Biochemist: The target is sporulation protein YqfC from Anaerofustis, with the sequence MKNFINDTKEKLTKSLQLPEEILLEKLNIEIMGNEKMNIINHKGIIFYSPENIRINTSSGLLSINGKDLLLSTLISEELIIEGQITSIEYII

The starting antibody Fv, numbered sequentially along each chain, is VH: EVQLVESGGGLVKPGGSLKLSCAASGFTFEDYNMSWVRQTPEKRLEWVAMILFDDDETYYPDSVKGRFTISRDNAKNTLYLQMSSLRSEDTAMYYCARGSFSLGFDYWGQGTLVTVSA VL: DIQMTQSPASQSASLGESVTITCLASQTVGILLAWYQQKPGKSPQLLIYAASNLADGVPSRFSGSGSGTKFSFKISSLQAEDFVSYYCQQIFGLPWTFGGGTKLEIK

A model of the two together, with the target as the first chain:
Amino acid sequence: MKNFINDTKEKLTKSLQLPEEILLEKLNIEIMGNEKMNIINHKGIIFYSPENIRINTSSGLLSINGKDLLLSTLISEELIIEGQITSIEYII
Amino acid sequence: EVQLVESGGGLVKPGGSLKLSCAASGFTFEDYNMSWVRQTPEKRLEWVAMILFDDDETYYPDSVKGRFTISRDNAKNTLYLQMSSLRSEDTAMYYCARGSFSLGFDYWGQGTLVTVSA
Amino acid sequence: DIQMTQSPASQSASLGESVTITCLASQTVGILLAWYQQKPGKSPQLLIYAASNLADGVPSRFSGSGSGTKFSFKISSLQAEDFVSYYCQQIFGLPWTFGGGTKLEIK
């Protein structure tokens, strides 16, 4: 009991003491070749076409260009883009 | 609570014009794409206009392109649809809808009826 | 334009039964497909987005599946309030298009 309570309190304290950028759940982008892209902590898709996807993020508008772009996964905090990716840019 | 309230519908003759309004509340209106969707007397749903929040680009199907204009006033939290050269096939219930490519249309207003007849 | 063919146009069923509604797209729409419920005299309500995700507050008896060109929507254990109309919509390509609708009627 005592060790479990201390372990739980320590985890909560560490979580509360994490650097602000981690606590803000920053945008995370994983790219596998030029064919697959995993985006975590996005704020939703503004525009979708097979040639261009524009995504709202905490860091600004993200624009992804390519050919035959498809969304293979879309959940509240994660999306996966597949296709031929030709460019990725932030638009301020 | 998200609310969308349409107004401005009515009876109009073919060739006439009408301007619809949609008052938005309960969310940060300027951060969302907005659309108009209509439902015909045959209960078919048709998307008729969209305006993007990031650059105010507008999109229309061919059936209304050149006759309908979507616009927004973010200071008034209001979406508009200017309709001109109205035809009998434009008779429908017109809905204001909040939507995205992520979710589709997650909130709809109650609709405003537009009737186009001689 | 992407045509959405929804079937059946109407379906009769009894309380507690399960029903399945199908939408066929004339070309791939990936997973960018939504399902709506519309009660008489009301506007549509979102039930399912991205083919299979339940919208907030939607009971678990509703489900969706599919990708590409064929999509299914299922209601398990039908309740009295479920005997209304249902629509699919693709949000893959402009113009966005809806299926023709399915009216579900109680036997």

Structural biologist: All the structures and binding outcomes here are computational predictions, and none comes from an assay.

Biochemist: Does binding rise after heavy-chain N33I?

Structural biologist: No, it is predicted to fall. This CDR-H1 substitution replaces a hydrogen-bonding amide with a branched hydrocarbon, but neither version docks reliably, so contacts cannot explain the drop. The starting design remains our template, the best design so far.

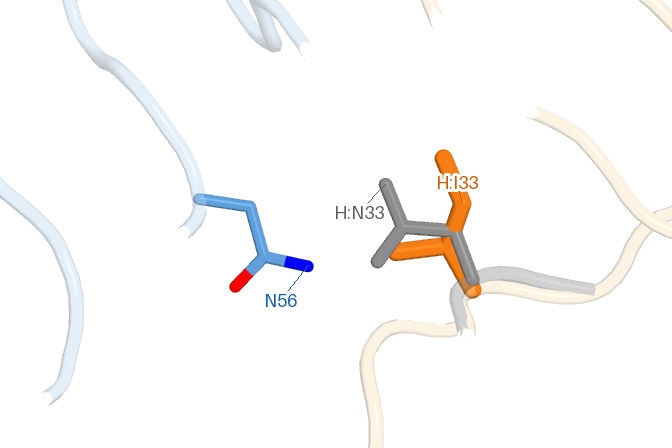
Heavy-chain N33I near target Asn56, with the old side chain gray, the new one orange and target residues blue. Dashes in these pictures mark polar contacts in a single prediction; the text counts only contacts that most of the models share.

Biochemist: Following heavy-chain F101W + light-chain L94F, how does the mutant compare with the template?

Structural biologist: It is predicted to bind better, and a defined pose emerges. Trp101 in CDR-H3 lies against target Gly44 and makes a backbone-to-backbone hydrogen bond with target Ile45. Phe94 in CDR-L3 meets target Phe47. Larger aromatic surfaces plausibly suit this hydrophobic stretch, though the credit cannot be divided between them. This mutant becomes the template.

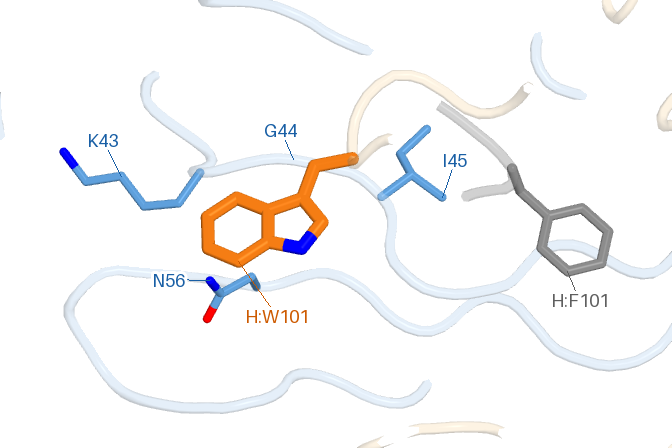
Heavy-chain F101W beside target Lys43, Gly44, Ile45 and Asn56.

Biochemist: Is binding preserved with heavy-chain F53Y + light-chain A50S?

Structural biologist: Yes, predicted binding is essentially preserved. Both positions keep their contacts, heavy-chain 53 with target Ile46 and light-chain 50 with target Leu74, and the new hydroxyls bond to target Asn56 and the Leu74 backbone, respectively. Heavy-chain Trp101 gains hydrophobic contacts but loses its backbone bond, while heavy-chain Glu57 loses a salt bridge to target Arg54. Gains and losses may cancel, and the template stays.

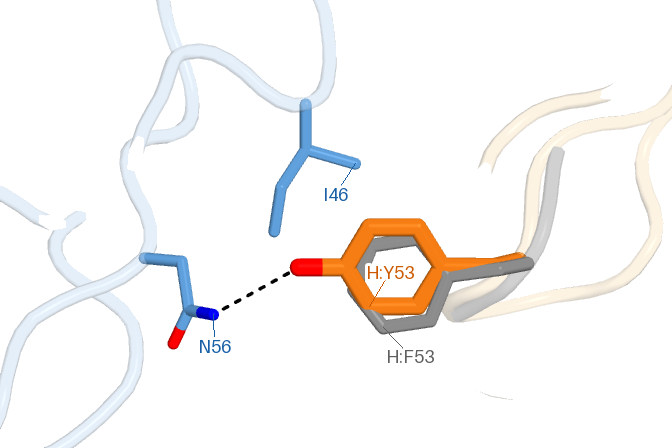
Heavy-chain F53Y with target Ile46 and Asn56.

Biochemist: Does heavy-chain D54Y + W101F bind less well than the template?

Structural biologist: Yes, less well in the prediction. In CDR-H2, Asp54 pairs with target Arg54 and touches target Leu61; tyrosine gives up the salt bridge and touches Leu61 and Ile91. Phe101 lies along target Ile45 through Tyr48, without tryptophan's Gly44 contact or backbone bond. Either substitution could be responsible, and neither is kept.

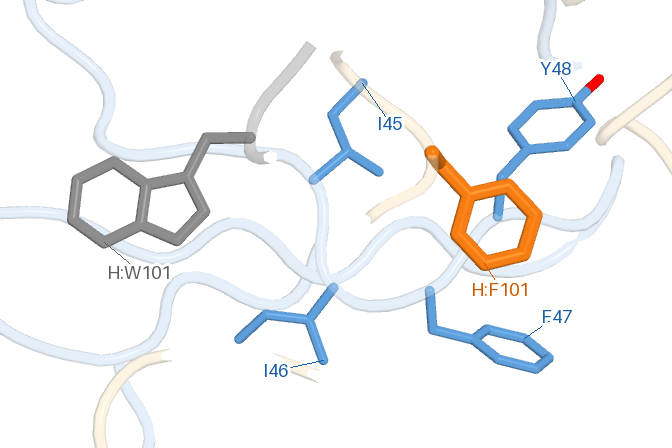
Heavy-chain W101F with target Ile45, Ile46, Phe47 and Tyr48.

Biochemist: Should I expect heavy-chain L52D to leave binding intact, or change it?

Structural biologist: Expect a large change for the worse. Leu52 in CDR-H2 rests against target Phe47, and with aspartate the model finds no dependable pose. A carboxylate is probably costly to bury against that ring, and it offers less hydrophobic surface.

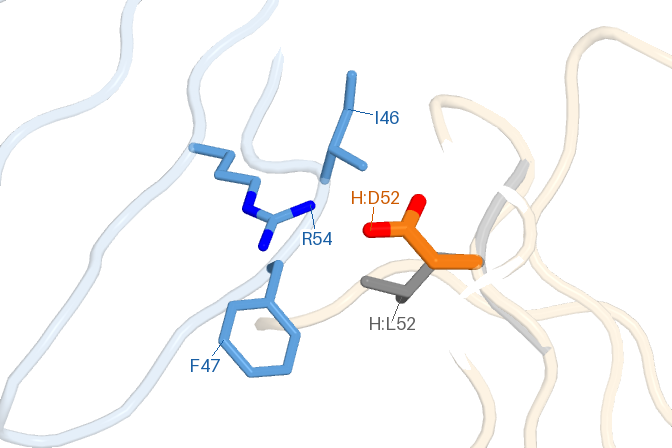
Heavy-chain L52D overlaid on the template's pose, near target Ile46, Phe47 and Arg54.

Biochemist: Does light-chain L32E + F94I leave binding intact?

Structural biologist: No, it impairs predicted binding. Glu32 in CDR-L1 still reaches target Tyr48 and Leu71, as leucine does, but brings a charge to a largely nonpolar surface. Ile94 loses phenylalanine's contact with target Phe47, and heavy-chain Trp101 shifts and loses its backbone bond. Both substitutions are plausible culprits, and both are dropped.

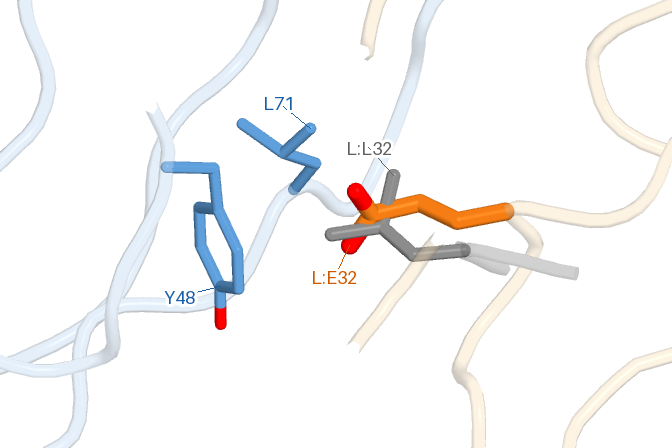
Light-chain L32E with target Tyr48 and Leu71.

Biochemist: Does binding rise after heavy-chain L52Y?

Structural biologist: No, the prediction falls sharply. Leucine's contact with target Phe47 gives way to an uncertain pose. Since aspartate also fares badly, I infer that this position favors a nonpolar side chain of moderate size, and that tyrosine may be too bulky.

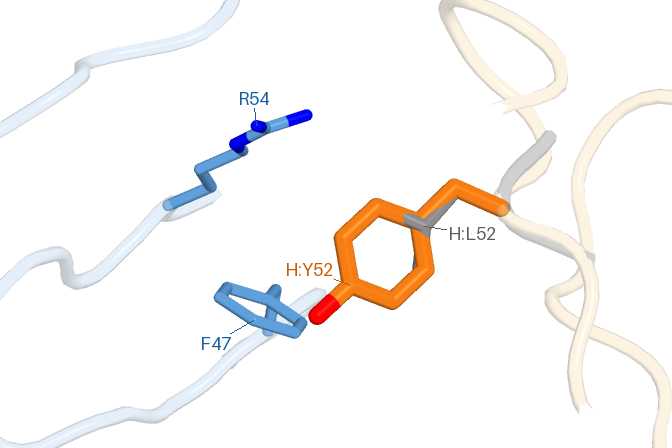
Heavy-chain L52Y overlaid on the template's pose, near target Phe47 and Arg54.

Biochemist: Following light-chain L32W alone, how does binding compare?

Structural biologist: It is computed to be worse than the template's. Leucine fits against target Tyr48 and Leu71, whereas the tryptophan mutant has no reliable placement. Together with the glutamate mutant, this suggests that both size and polarity matter here. Leu32 stays.

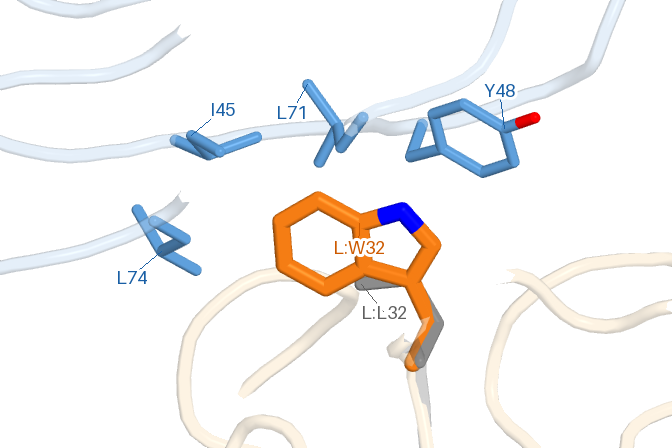
Light-chain L32W overlaid on the template's pose, near target Ile45, Tyr48, Leu71 and Leu74.

Biochemist: Is binding preserved with heavy-chain D55G?

Structural biologist: Preserved and improved, according to the prediction. The contacts do not explain it: Asp55 forms a salt bridge with target Arg54, glycine makes no lasting contact, and neighboring heavy-chain Asp54 also lets go of target Arg54 and Leu61. Glycine might ease the CDR-H2 turn or relieve crowding among its acidic residues, but that is conjecture. This mutant is the new template.

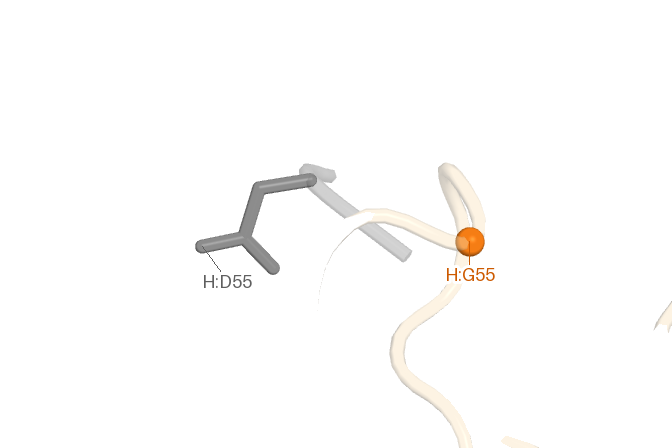
Heavy-chain D55G, with no target residue close enough to draw.

Biochemist: Does heavy-chain Y59R + light-chain N53W bind less well than that template?

Structural biologist: Yes, far less well in the model. Tyr59 in CDR-H2 lies against target Phe47, and Asn53 in CDR-L2 hydrogen-bonds to the backbone of target Leu74. The mutant has no convincing pose. Arginine adds charge at an aromatic contact and tryptophan replaces a compact amide, so either could do the damage.

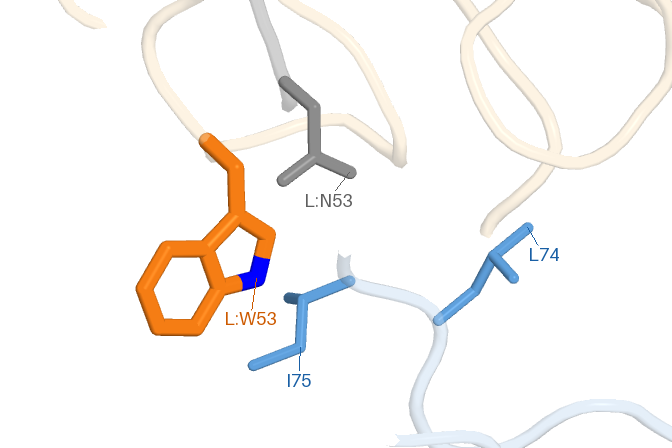
Light-chain N53W near target Leu74 and Ile75.

Biochemist: Should I expect heavy-chain E57T + light-chain Y49Q to leave binding intact, or change it?

Structural biologist: Expect it to get much worse, with the pose becoming uncertain. Threonine cannot reproduce the salt bridge from Glu57 in CDR-H2 to target Arg54. Tyr49, a framework residue, only grazes target Leu74, but may support the neighboring loops. The pairing leaves the cause unresolved.

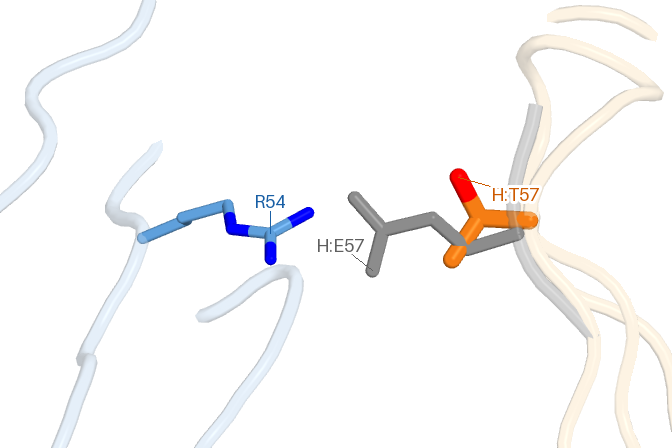
Heavy-chain E57T overlaid on the template's pose, near target Arg54.

Biochemist: Does heavy-chain W101M + L103S leave binding intact?

Structural biologist: No, predicted binding is severely impaired. In the template, Trp101 covers target Gly44 and bonds to the Ile45 backbone, while Leu103 rests on Ile45. The mutant does not settle into a clear pose. Trading a rigid ring for flexible methionine, and leucine for small, polar serine, probably strips too much hydrophobic surface from CDR-H3.

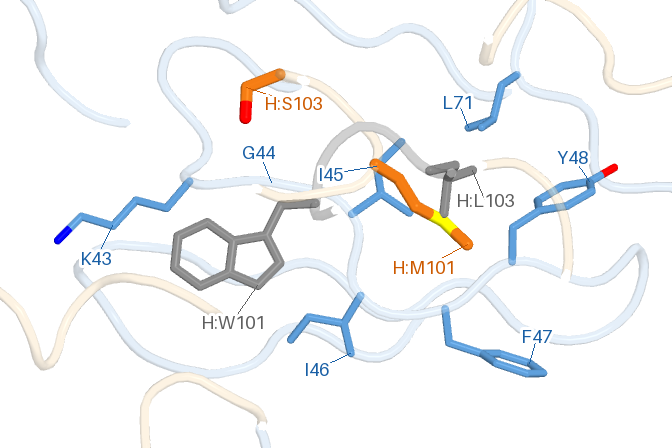
Heavy-chain W101M + L103S near target Lys43 through Tyr48 and Leu71.

Biochemist: Does binding rise after heavy-chain Y59L + light-chain Y49F?

Structural biologist: No, it drops steeply in the prediction, and the pose is again unreliable. Leucine removes the ring that meets target Phe47, while phenylalanine removes just a hydroxyl from a residue at the edge of target Leu74. I suspect position 59 more, but every mutant that alters either tyrosine carries a second substitution. Both tyrosines stay.

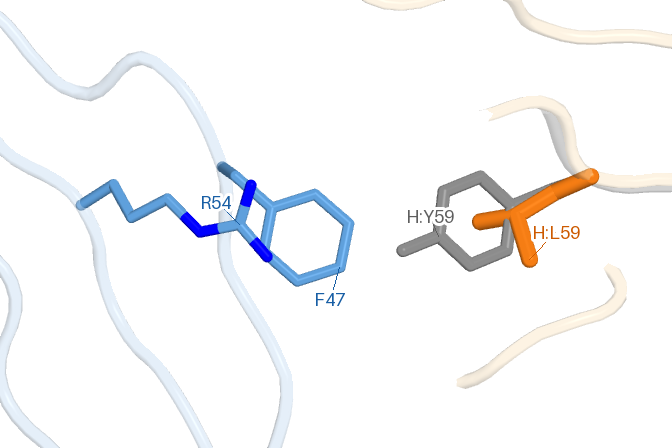
Heavy-chain Y59L overlaid on the template's pose, near target Phe47 and Arg54.

Biochemist: Following heavy-chain G104A, how does the mutant compare with the template?

Structural biologist: It is predicted to bind far better. Neither glycine nor alanine holds a contact with the target, but heavy-chain Trp101 now also reaches target His42, Leu74 and Ile75, while heavy-chain Met50 leaves target Phe47. The added methyl probably restricts CDR-H3 to a shape that presents the tryptophan better. This becomes the template.

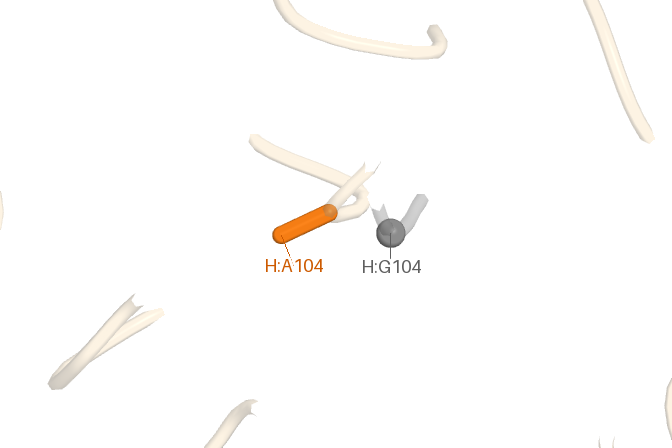
Heavy-chain G104A, with no target residue close enough to draw.

Biochemist: Is binding preserved with heavy-chain F53L?

Structural biologist: Yes, essentially preserved in the model. Leucine touches target Ile46 just as phenylalanine does. With tyrosine also tolerated in an earlier pair, this CDR-H2 position seems to need hydrophobic surface more than a particular ring. With no clear gain, the template keeps Phe53.

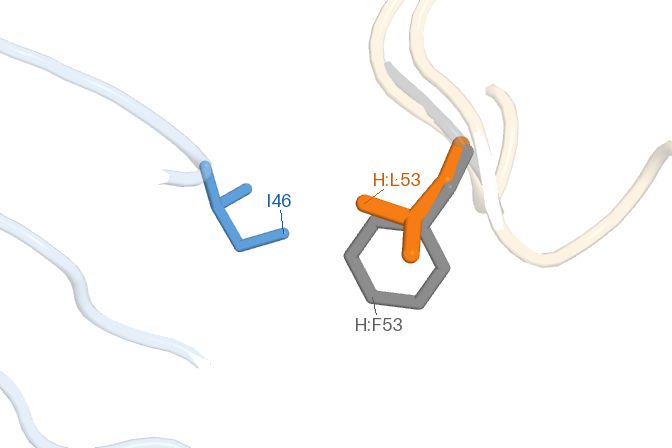
Heavy-chain F53L with target Ile46.

Biochemist: Does heavy-chain S102M + light-chain N53G bind less well than the template?

Structural biologist: Yes, it is predicted to bind less well. Ser102 in CDR-H3 only brushes target Leu74, whereas methionine contacts target His42, Leu74 and Ile75, exactly the residues that heavy-chain Trp101 now loses. Light-chain Gly53 also forfeits asparagine's bond to the Leu74 backbone. Competition with the tryptophan, the missing bond, or both could account for the decline.

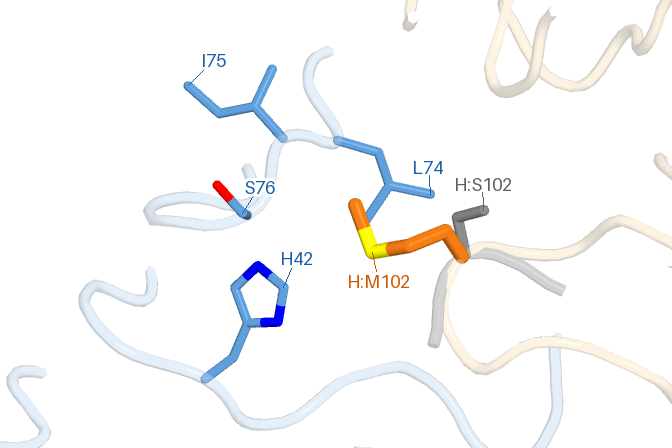
Heavy-chain S102M with target His42, Leu74, Ile75 and Ser76.

Biochemist: Which design is best overall?

Structural biologist: The template carrying heavy-chain D55G + F101W + G104A and light-chain L94F. It has a well-defined modelled interface and is predicted to bind far better than the starting design. Its sequence is VH: EVQLVESGGGLVKPGGSLKLSCAASGFTFEDYNMSWVRQTPEKRLEWVAMILFDGDETYYPDSVKGRFTISRDNAKNTLYLQMSSLRSEDTAMYYCARGSWSLAFDYWGQGTLVTVSA VL: DIQMTQSPASQSASLGESVTITCLASQTVGILLAWYQQKPGKSPQLLIYAASNLADGVPSRFSGSGSGTKFSFKISSLQAEDFVSYYCQQIFGFPWTFGGGTKLEIK

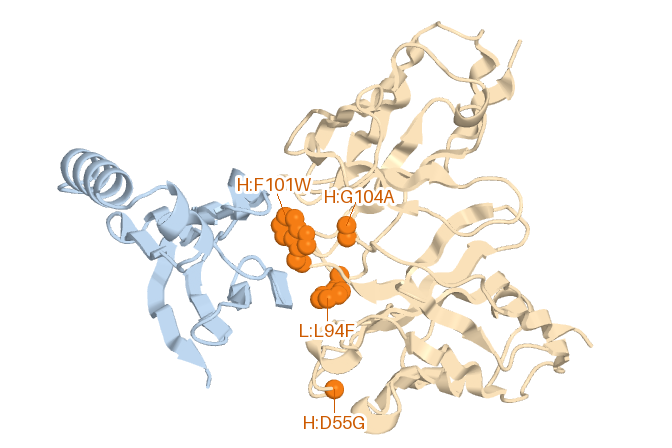
The whole final complex, with the target pale blue, the binder pale orange and side chains that differ from the start as orange spheres.

Biochemist: What does this target want from a binder?

Structural biologist: The predictions favor hydrophobic coverage of two target strands, Ile46 to Tyr48 and Leu71 to Ile75, and their adjoining loops. Heavy-chain Trp101 spans both regions, with Leu103 on target Ile45 and Ala104 apparently shaping the loop. Target Phe47 takes aromatic partners, heavy-chain Tyr59 and light-chain Phe94, while target Ile46 accepts phenylalanine or leucine at heavy-chain 53. Light-chain Ile31, Leu32, Ala50 and Phe92 extend the nonpolar cover over target Tyr48, Pro50, Leu71, Thr73 and Leu74.

The favored polar contacts are selective: heavy-chain Asn33 to the target's Ile46 backbone, light-chain Asn53 to its Leu74 backbone, and heavy-chain Glu57 to its Arg54. Heavy-chain 55 does better as glycine, despite losing a salt bridge.

The predictions argue against charged or bulky replacements for heavy-chain Leu52 and light-chain Leu32. They also caution, through paired substitutions, against shrinking the aromatic anchors or putting a long side chain at heavy-chain 102, where it can displace Trp101.